The target was ferrous iron transport protein A, a small protein involved in bacterial iron uptake. Its site consisted of largely hydrophobic strands, bordered by loops and several basic side chains. All structures and binding effects described here were computed rather than measured.

Target sequence: MENLRPLCLIPMGKTGSIKKITGKDIIKRRLMDLGFVEGTAVKAVRKSPTGDPTAYLVKGVLIALRKEEASMVLCVEGGVSNERGFPRGD

Starting design, an 87-residue minibinder: GSKYKPGKYRVTATLEDGSTKVWILDLEYPAEEVENPEVNLIATIFYLPKDRMFFVLFNKKTKKYKINREGSTEIVEAVKVTIEKIQ

Modelled complex:
């Protein structure tokens, strides 16, 4: 049984491995265009000073997601190959 | 500590083809720098009105920049970035 957790519940500094994205097709497509696809590592980096949105590190860029958007991204916490995690170009 | 205190800033990115892109940022909080040395990234996070975020990422190995803002799927790649306080 998979231990799925919404991305918005991944603690700051921790990484999840994306398992699937829920929600409406237009939002799902936008997230997938930004690199939120199955098997991709995503790290929670910083919250806005008011607590939302949160900056997530994915495929070498920071993407801001509101709690509602991040809740659509289901992850396996601790399932990534390495939390340093993105391949270098060599 | 923060290098960028609240105020108005102009961010100018020079792209590889020599063209430029410009953003005007109105910072409500001091910007933050976040290092991720394992991937050679220094990220500068700008906090804008209505809790919007703006990111300037520098890759220490490639010496290139990536810039994006909340709500955009476009990631701008640049060879030079300047950030100037204008108010």
């Amino acid at each position: 049984m998979e231990n799925l957790r919404p991305l918005c519940l991944i603690p700051m500094g921790k990484t999840g491995s994306i398992k699937k994205i829920t929600g409406k097709d237009i939002i799902k497509r936008r997230l997938m265009d930004l690199g939120f696809v199955e098997g991709t590592a995503v790290k929670a980096v910083r919250k806005s000073p008011t607590g939302d949105p949160t900056a997530y590190l994915v495929k070498g860029v920071l993407i801001a997601l509101r709690k509602e958007e991040a809740s659509m991204v289901l992850c396996v916490e601790g399932g990534v190959s390495n939390e340093r995690g993105f391949p270098r170009g060599d | 500590g923060s290098k960028y205190k609240p105020g108005k800033y102009r961010v100018t990115a020079t792209l590889e083809d020599g063209s430029t892109k410009v953003w005007i940022l109105d910072l409500e909080y001091p910007a933050e720098e976040v290092e991720n040395p394992e991937v050679n990234l220094i990220a500068t996070i700008f906090y804008l009105p209505k809790d919007r975020m703006f990111f300037v990422l520098f890759n220490k190995k490639t010496k290139k920049y990536k810039i994006n803002r909340e709500g955009s799927t476009e990631i701008v790649e640049a060879v030079k970035v300047t950030i100037e306080k204008i108010q």

## Candidate 1

E38->M, I45->L and F55->I were combined in the binder. E38 had no stable contact, I45 lay against target R46 and L62, and F55 covered target A55, L62, I63 and A64. As modeled, the combination appeared to impair binding severely. No reliable pose emerged, so poorer hydrophobic fit was only a possible explanation. The start remained the working design, to be replaced only by a better candidate.

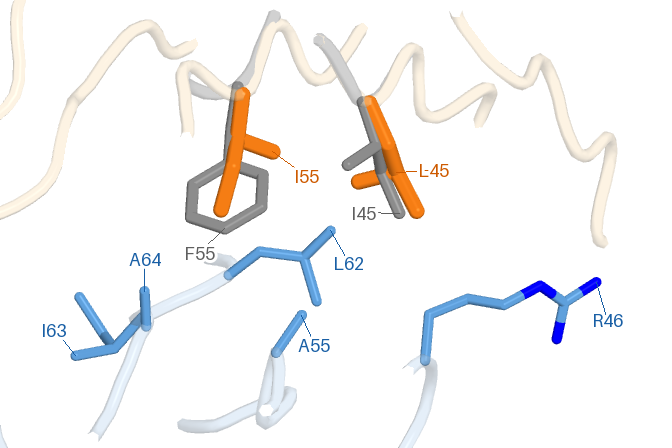
F55->I and I45->L overlaid on the earlier pose near target R46, L62 and A64, with old side chains gray, new ones orange and target residues blue. Each close-up shows one of several predicted models, with close polar atoms joined by dashes; a bond that most other predictions lack is treated as absent in the text.

## Candidate 2

M53->L altered a strand residue touching target S48, P53, A55 and A64. Our calculations indicated that it was neutral toward complex formation. Leucine retained target P53 and A64, while binder N36 and E38 gained contacts with target K43, possibly offsetting the smaller footprint.

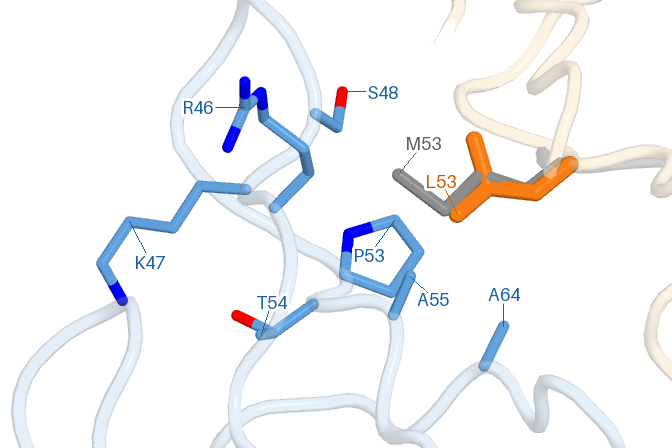
M53->L near target S48, P53, A55 and A64.

## Candidate 3

V39->Y, R52->G and F55->D came together. V39 lacked a regular partner, R52 grazed target R66, and F55 covered the hydrophobic strands. Introducing them gave much looser predicted binding. Y39 reached target L57, K59 and G60, but G52 had no partner and D55 kept only target L62. Placing a carboxylate on nonpolar surface was probably costly.

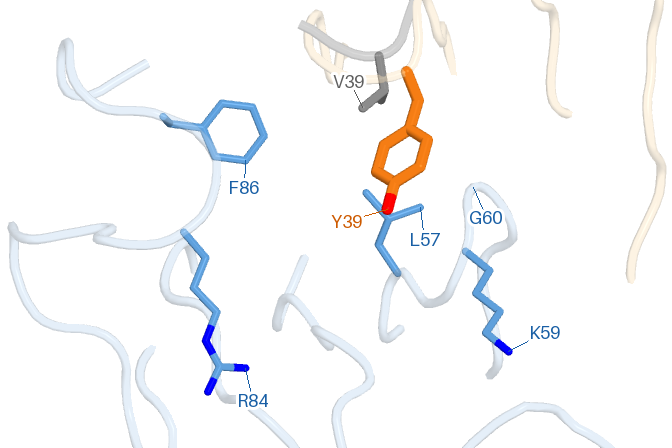
V39->Y near target L57, K59 and G60.

## Candidate 4

F55->K alone replaced the ring over target A55, L62, I63 and A64. In the model, it appeared to weaken binding greatly. The binder could not be placed reliably, suggesting that a flexible, charged chain could not substitute for the ring on this patch.

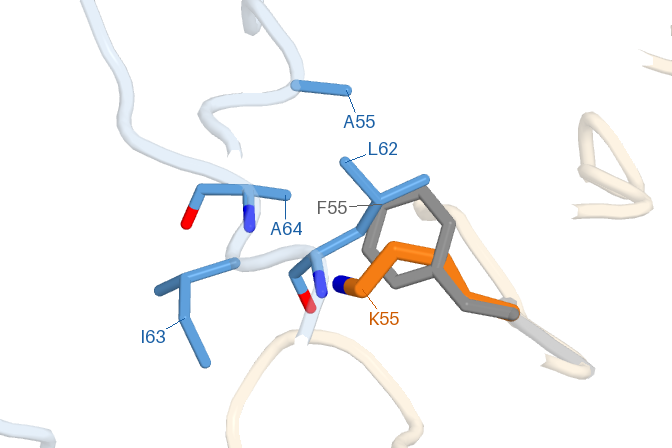
F55->K overlaid on the earlier pose near target A55, L62, I63 and A64.

## Candidate 5

Y47->E, K66->V and T73->D were combined. Y47 rested on target S48 and P49, K66 brushed target G60 and V61, and T73 met target R30 and L34. Calculations indicated that the set strongly disfavored complex formation. E47 kept target P49, V66 touched target V61, and D73 formed a salt bridge with target R30. Lost packing may have outweighed the new ion pair.

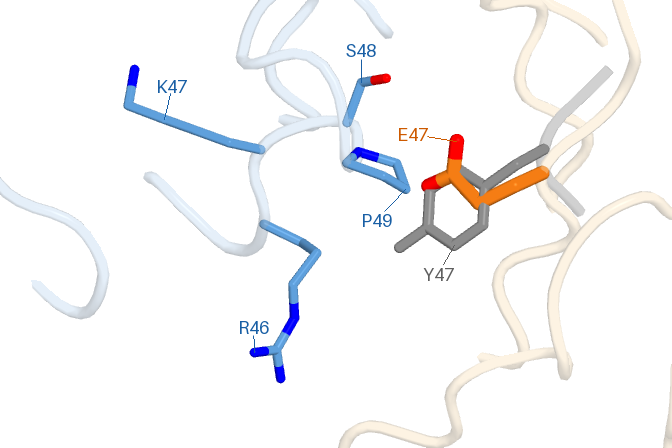
Y47->E near target S48 and P49.

## Candidate 6

M53->D changed the side chain lying against target S48, P53, A55 and A64. Its introduction made predicted binding far looser. No dependable pose was found. Since leucine had been tolerated, this position probably needed a nonpolar group.

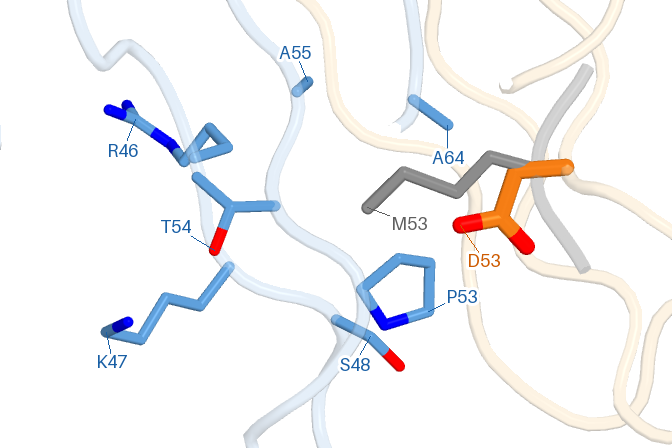
M53->D overlaid on the earlier pose near target S48, P53, A55 and A64.

## Candidate 7

R52->W replaced a strand residue that only skimmed target R66. The modeled mutation appeared to leave binding unaffected. Tryptophan made the same marginal contact, consistent with a side chain contributing little to the interface.

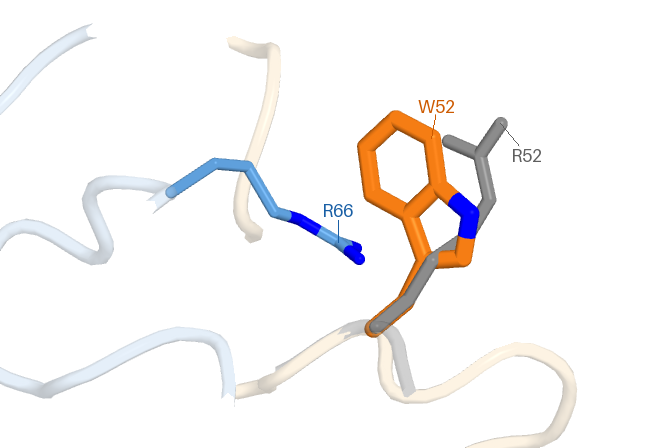
R52->W near target R66.

## Candidate 8

V34->M, N36->L and D51->G altered strand positions. V34 touched target V45 and R46, N36 grazed target K43 and L57, and D51 hydrogen-bonded to target T50. Our calculations indicated that they favored complex formation, and this became the working design.

L36 packed against target V45, L57 and L62, M34 kept target R46, and G51 gave up the hydrogen bond. Binder E38 also gained a salt bridge with target K43. Broader hydrophobic coverage plausibly helped, although no mutation was tested alone.

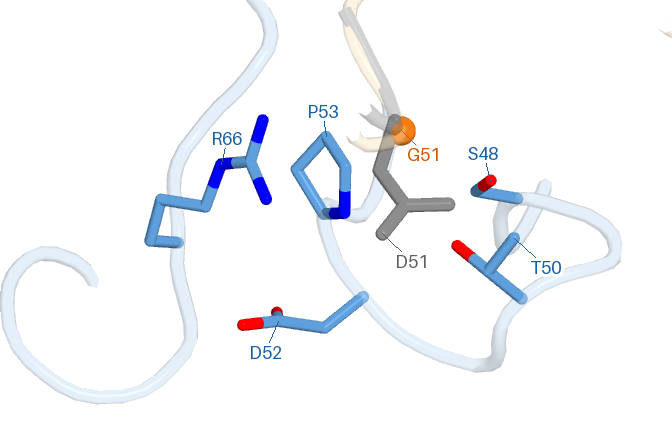
D51->G near target S48, T50 and D52.

## Candidate 9

F55->M, E70->W and S72->M came together. F55 covered the central patch, E70 touched target A64 and paired with target R66, and S72 brushed target L34. With these introduced, predicted binding was looser. M55 kept only target L62 and A64, and W70 made no lasting contact. These losses apparently outweighed the packing of M72 against target L31, L34 and L65.

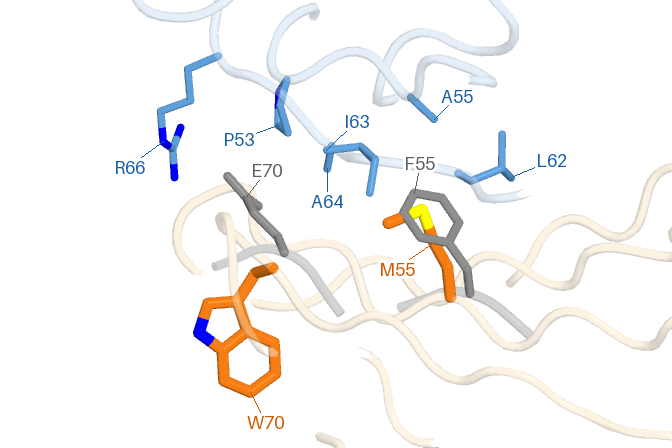
F55->M and E70->W near target L62, A64 and R66.

## Candidate 10

Y29->D changed a loop residue resting on target P49 and T50. Modeled binding appeared essentially unchanged. Aspartate still touched target P49, suggesting that the ring was dispensable.

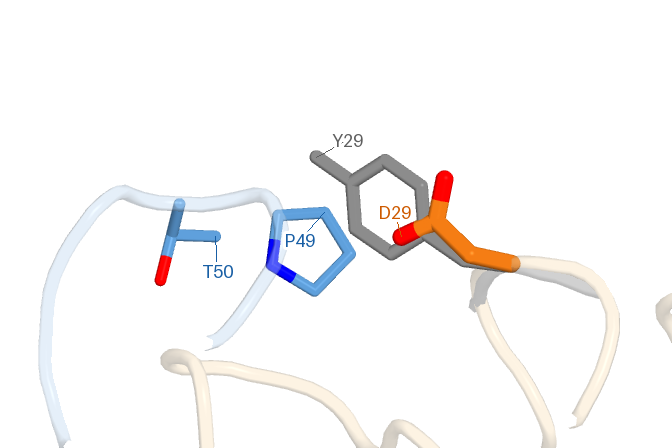
Y29->D near target P49 and T50.

## Candidate 11

Y29->F, E38->P and L57->Q were combined. Y29 touched target P49 and T50, E38 paired with target K43, and binder L57 lay against target V61 and L62. Calculations indicated a neutral effect on complex formation. F29 preserved its contacts and P38 lost the salt bridge. Q57 kept its packing and hydrogen-bonded to the backbone of target G60 and L62, perhaps balancing that loss.

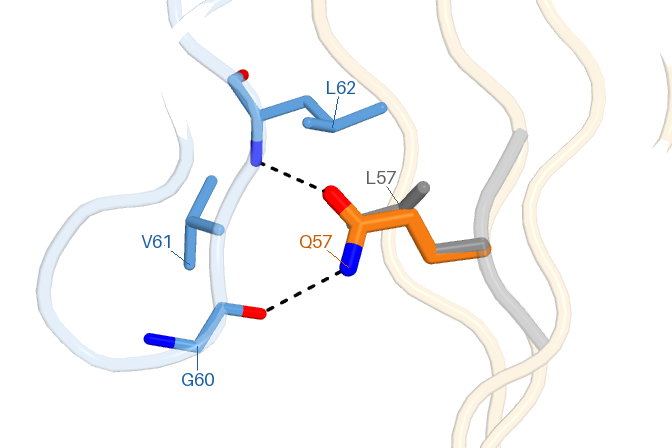
Binder L57->Q near target G60, V61 and L62.

## Candidate 12

E38->D shortened the loop side chain paired with target K43. On introducing it, we saw steady predicted binding. The salt bridge disappeared, so it probably contributed little, as is common for exposed ion pairs.

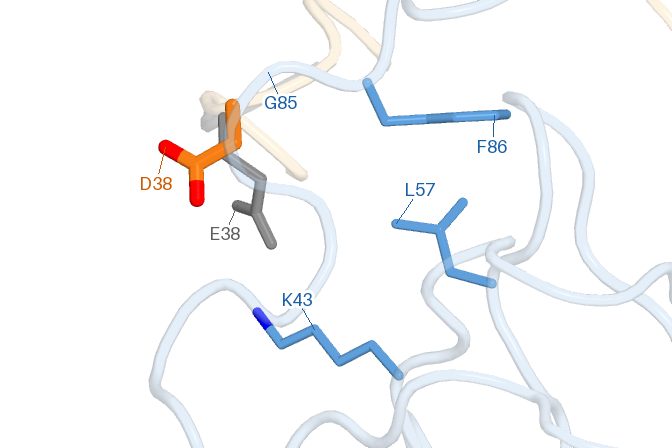
E38->D near target K43 and L57.

## Candidate 13

Y47->P, F55->S and E70->Y came together. Y47 contacted target S48 and P49, F55 the central patch, and E70 target A64 and R66. As modeled, they appeared to impair binding severely. P47 kept only target P49, S55 kept only target L62, and binder N68 lost its hydrogen bond. Y70 still engaged target A64 and R66. Reduced packing was a likely cause, and proline may also have disturbed its strand.

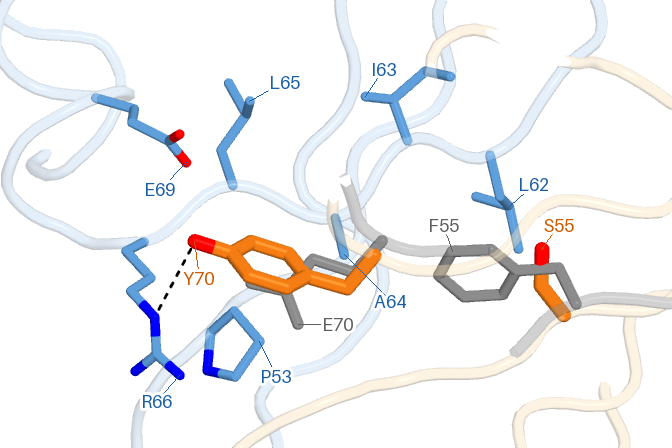
E70->Y and F55->S near target L62, A64 and R66.

## Candidate 14

L36->Y enlarged a residue touching target V45, L57 and L62. Our calculations showed no clear effect on complex formation. Tyrosine retained target V45 and L57 but not L62, suggesting that a ring fitted here without adding anything.

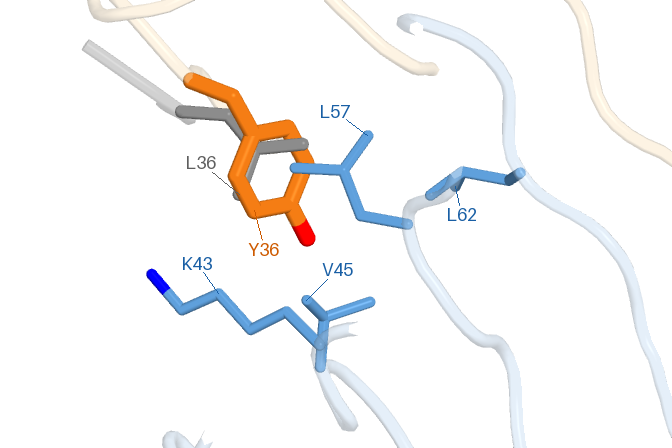
L36->Y near target V45, L57 and L62.

## Candidate 15

L48->G removed a strand side chain with no persistent target contact. Introducing it gave tighter predicted binding, and this became the working design. G48 likewise had no partner, but binder G51 gained a backbone hydrogen bond to target S48, and binder M53 reached target T54. The effect was presumably indirect, perhaps through a small adjustment of the nearby backbone.

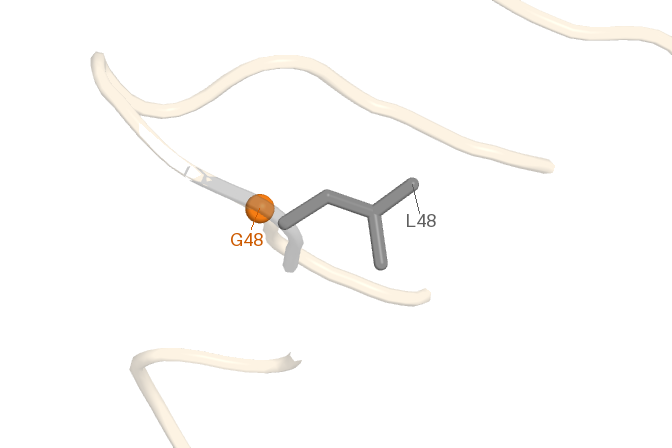
Binder L48->G, with no target residue close enough to be drawn.

## Candidate 16

A43->Y, Y47->N and N68->M were combined. A43 grazed target L62, Y47 rested on target S48 and P49, and N68 hydrogen-bonded to the backbone of target L62. The modeled set appeared to impair binding. Y43 met target V45 and L62, N47 hydrogen-bonded to target S48, and M68 touched target V61 and L62. These gains may not have repaid the loss of the Y47 ring, the backbone bond, and binder L36's contact with target L62.

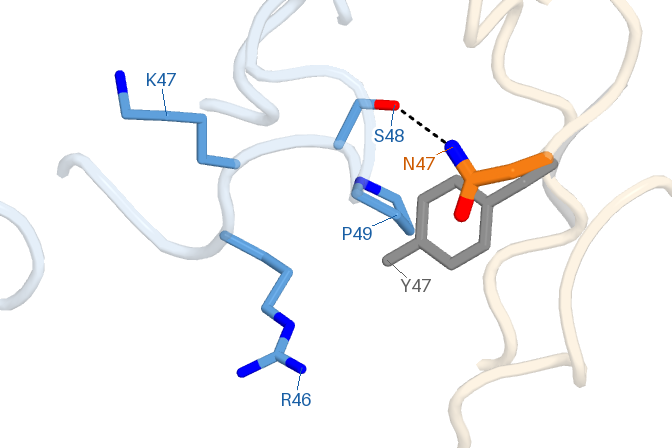
Y47->N near target S48 and P49.

## Candidate 17

Y29->A, I45->F and K66->E came together. Y29 touched target P49 and T50, I45 lay against target R46 and L62, and K66 skimmed target V61. Calculations indicated that they strongly disfavored complex formation. The pose shifted, F45 and E66 had no stable contacts, and the salt bridges to target R46 and K43 were lost, although A29 kept target P49. Phenylalanine may have been too bulky, but its effect was not isolated.

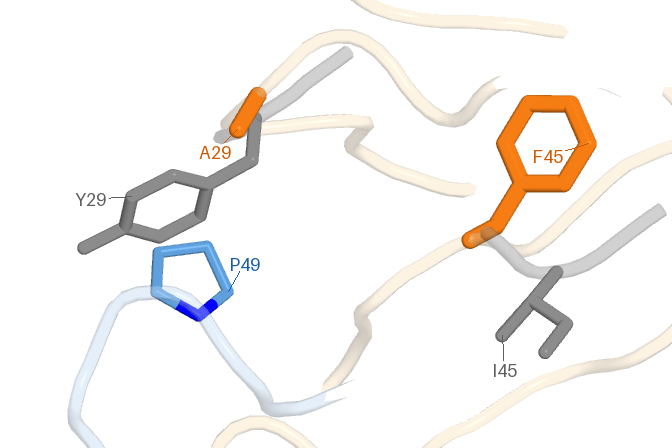
Y29->A and I45->F with target P49, the old binder overlaid on the new pose.

## The best design and the target's preferences

Candidate 15 was the best overall. It carried V34->M, N36->L, L48->G and D51->G, and was predicted to bind far better than the start.

Final sequence: GSKYKPGKYRVTATLEDGSTKVWILDLEYPAEEMELPEVNLIATIFYGPKGRMFFVLFNKKTKKYKINREGSTEIVEAVKVTIEKIQ

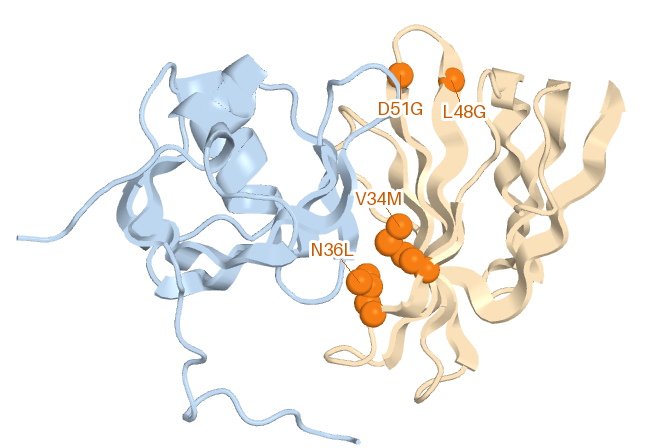
The final complex, with the target pale blue, the binder pale orange and side chains that differ from the start as orange spheres.

The predictions favored a nonpolar binder face over the target's strands, centered on phenylalanine at 55 and methionine or leucine at 53. Charged replacements at either position were strongly disfavored. Leucine or tyrosine at binder position 36 extended this face toward target V45, and glycine was favored at 48, alongside glycine at 51.

Combined mutations gave weaker grounds for keeping binder I45, the Y47 ring against target P49, the N68 hydrogen bond to the target backbone, and the E70 salt bridge with target R66. Binder positions 29, 38 and 52 tolerated substitution. Overall, the predictions argued against trading central hydrophobic packing for new contacts at the rim.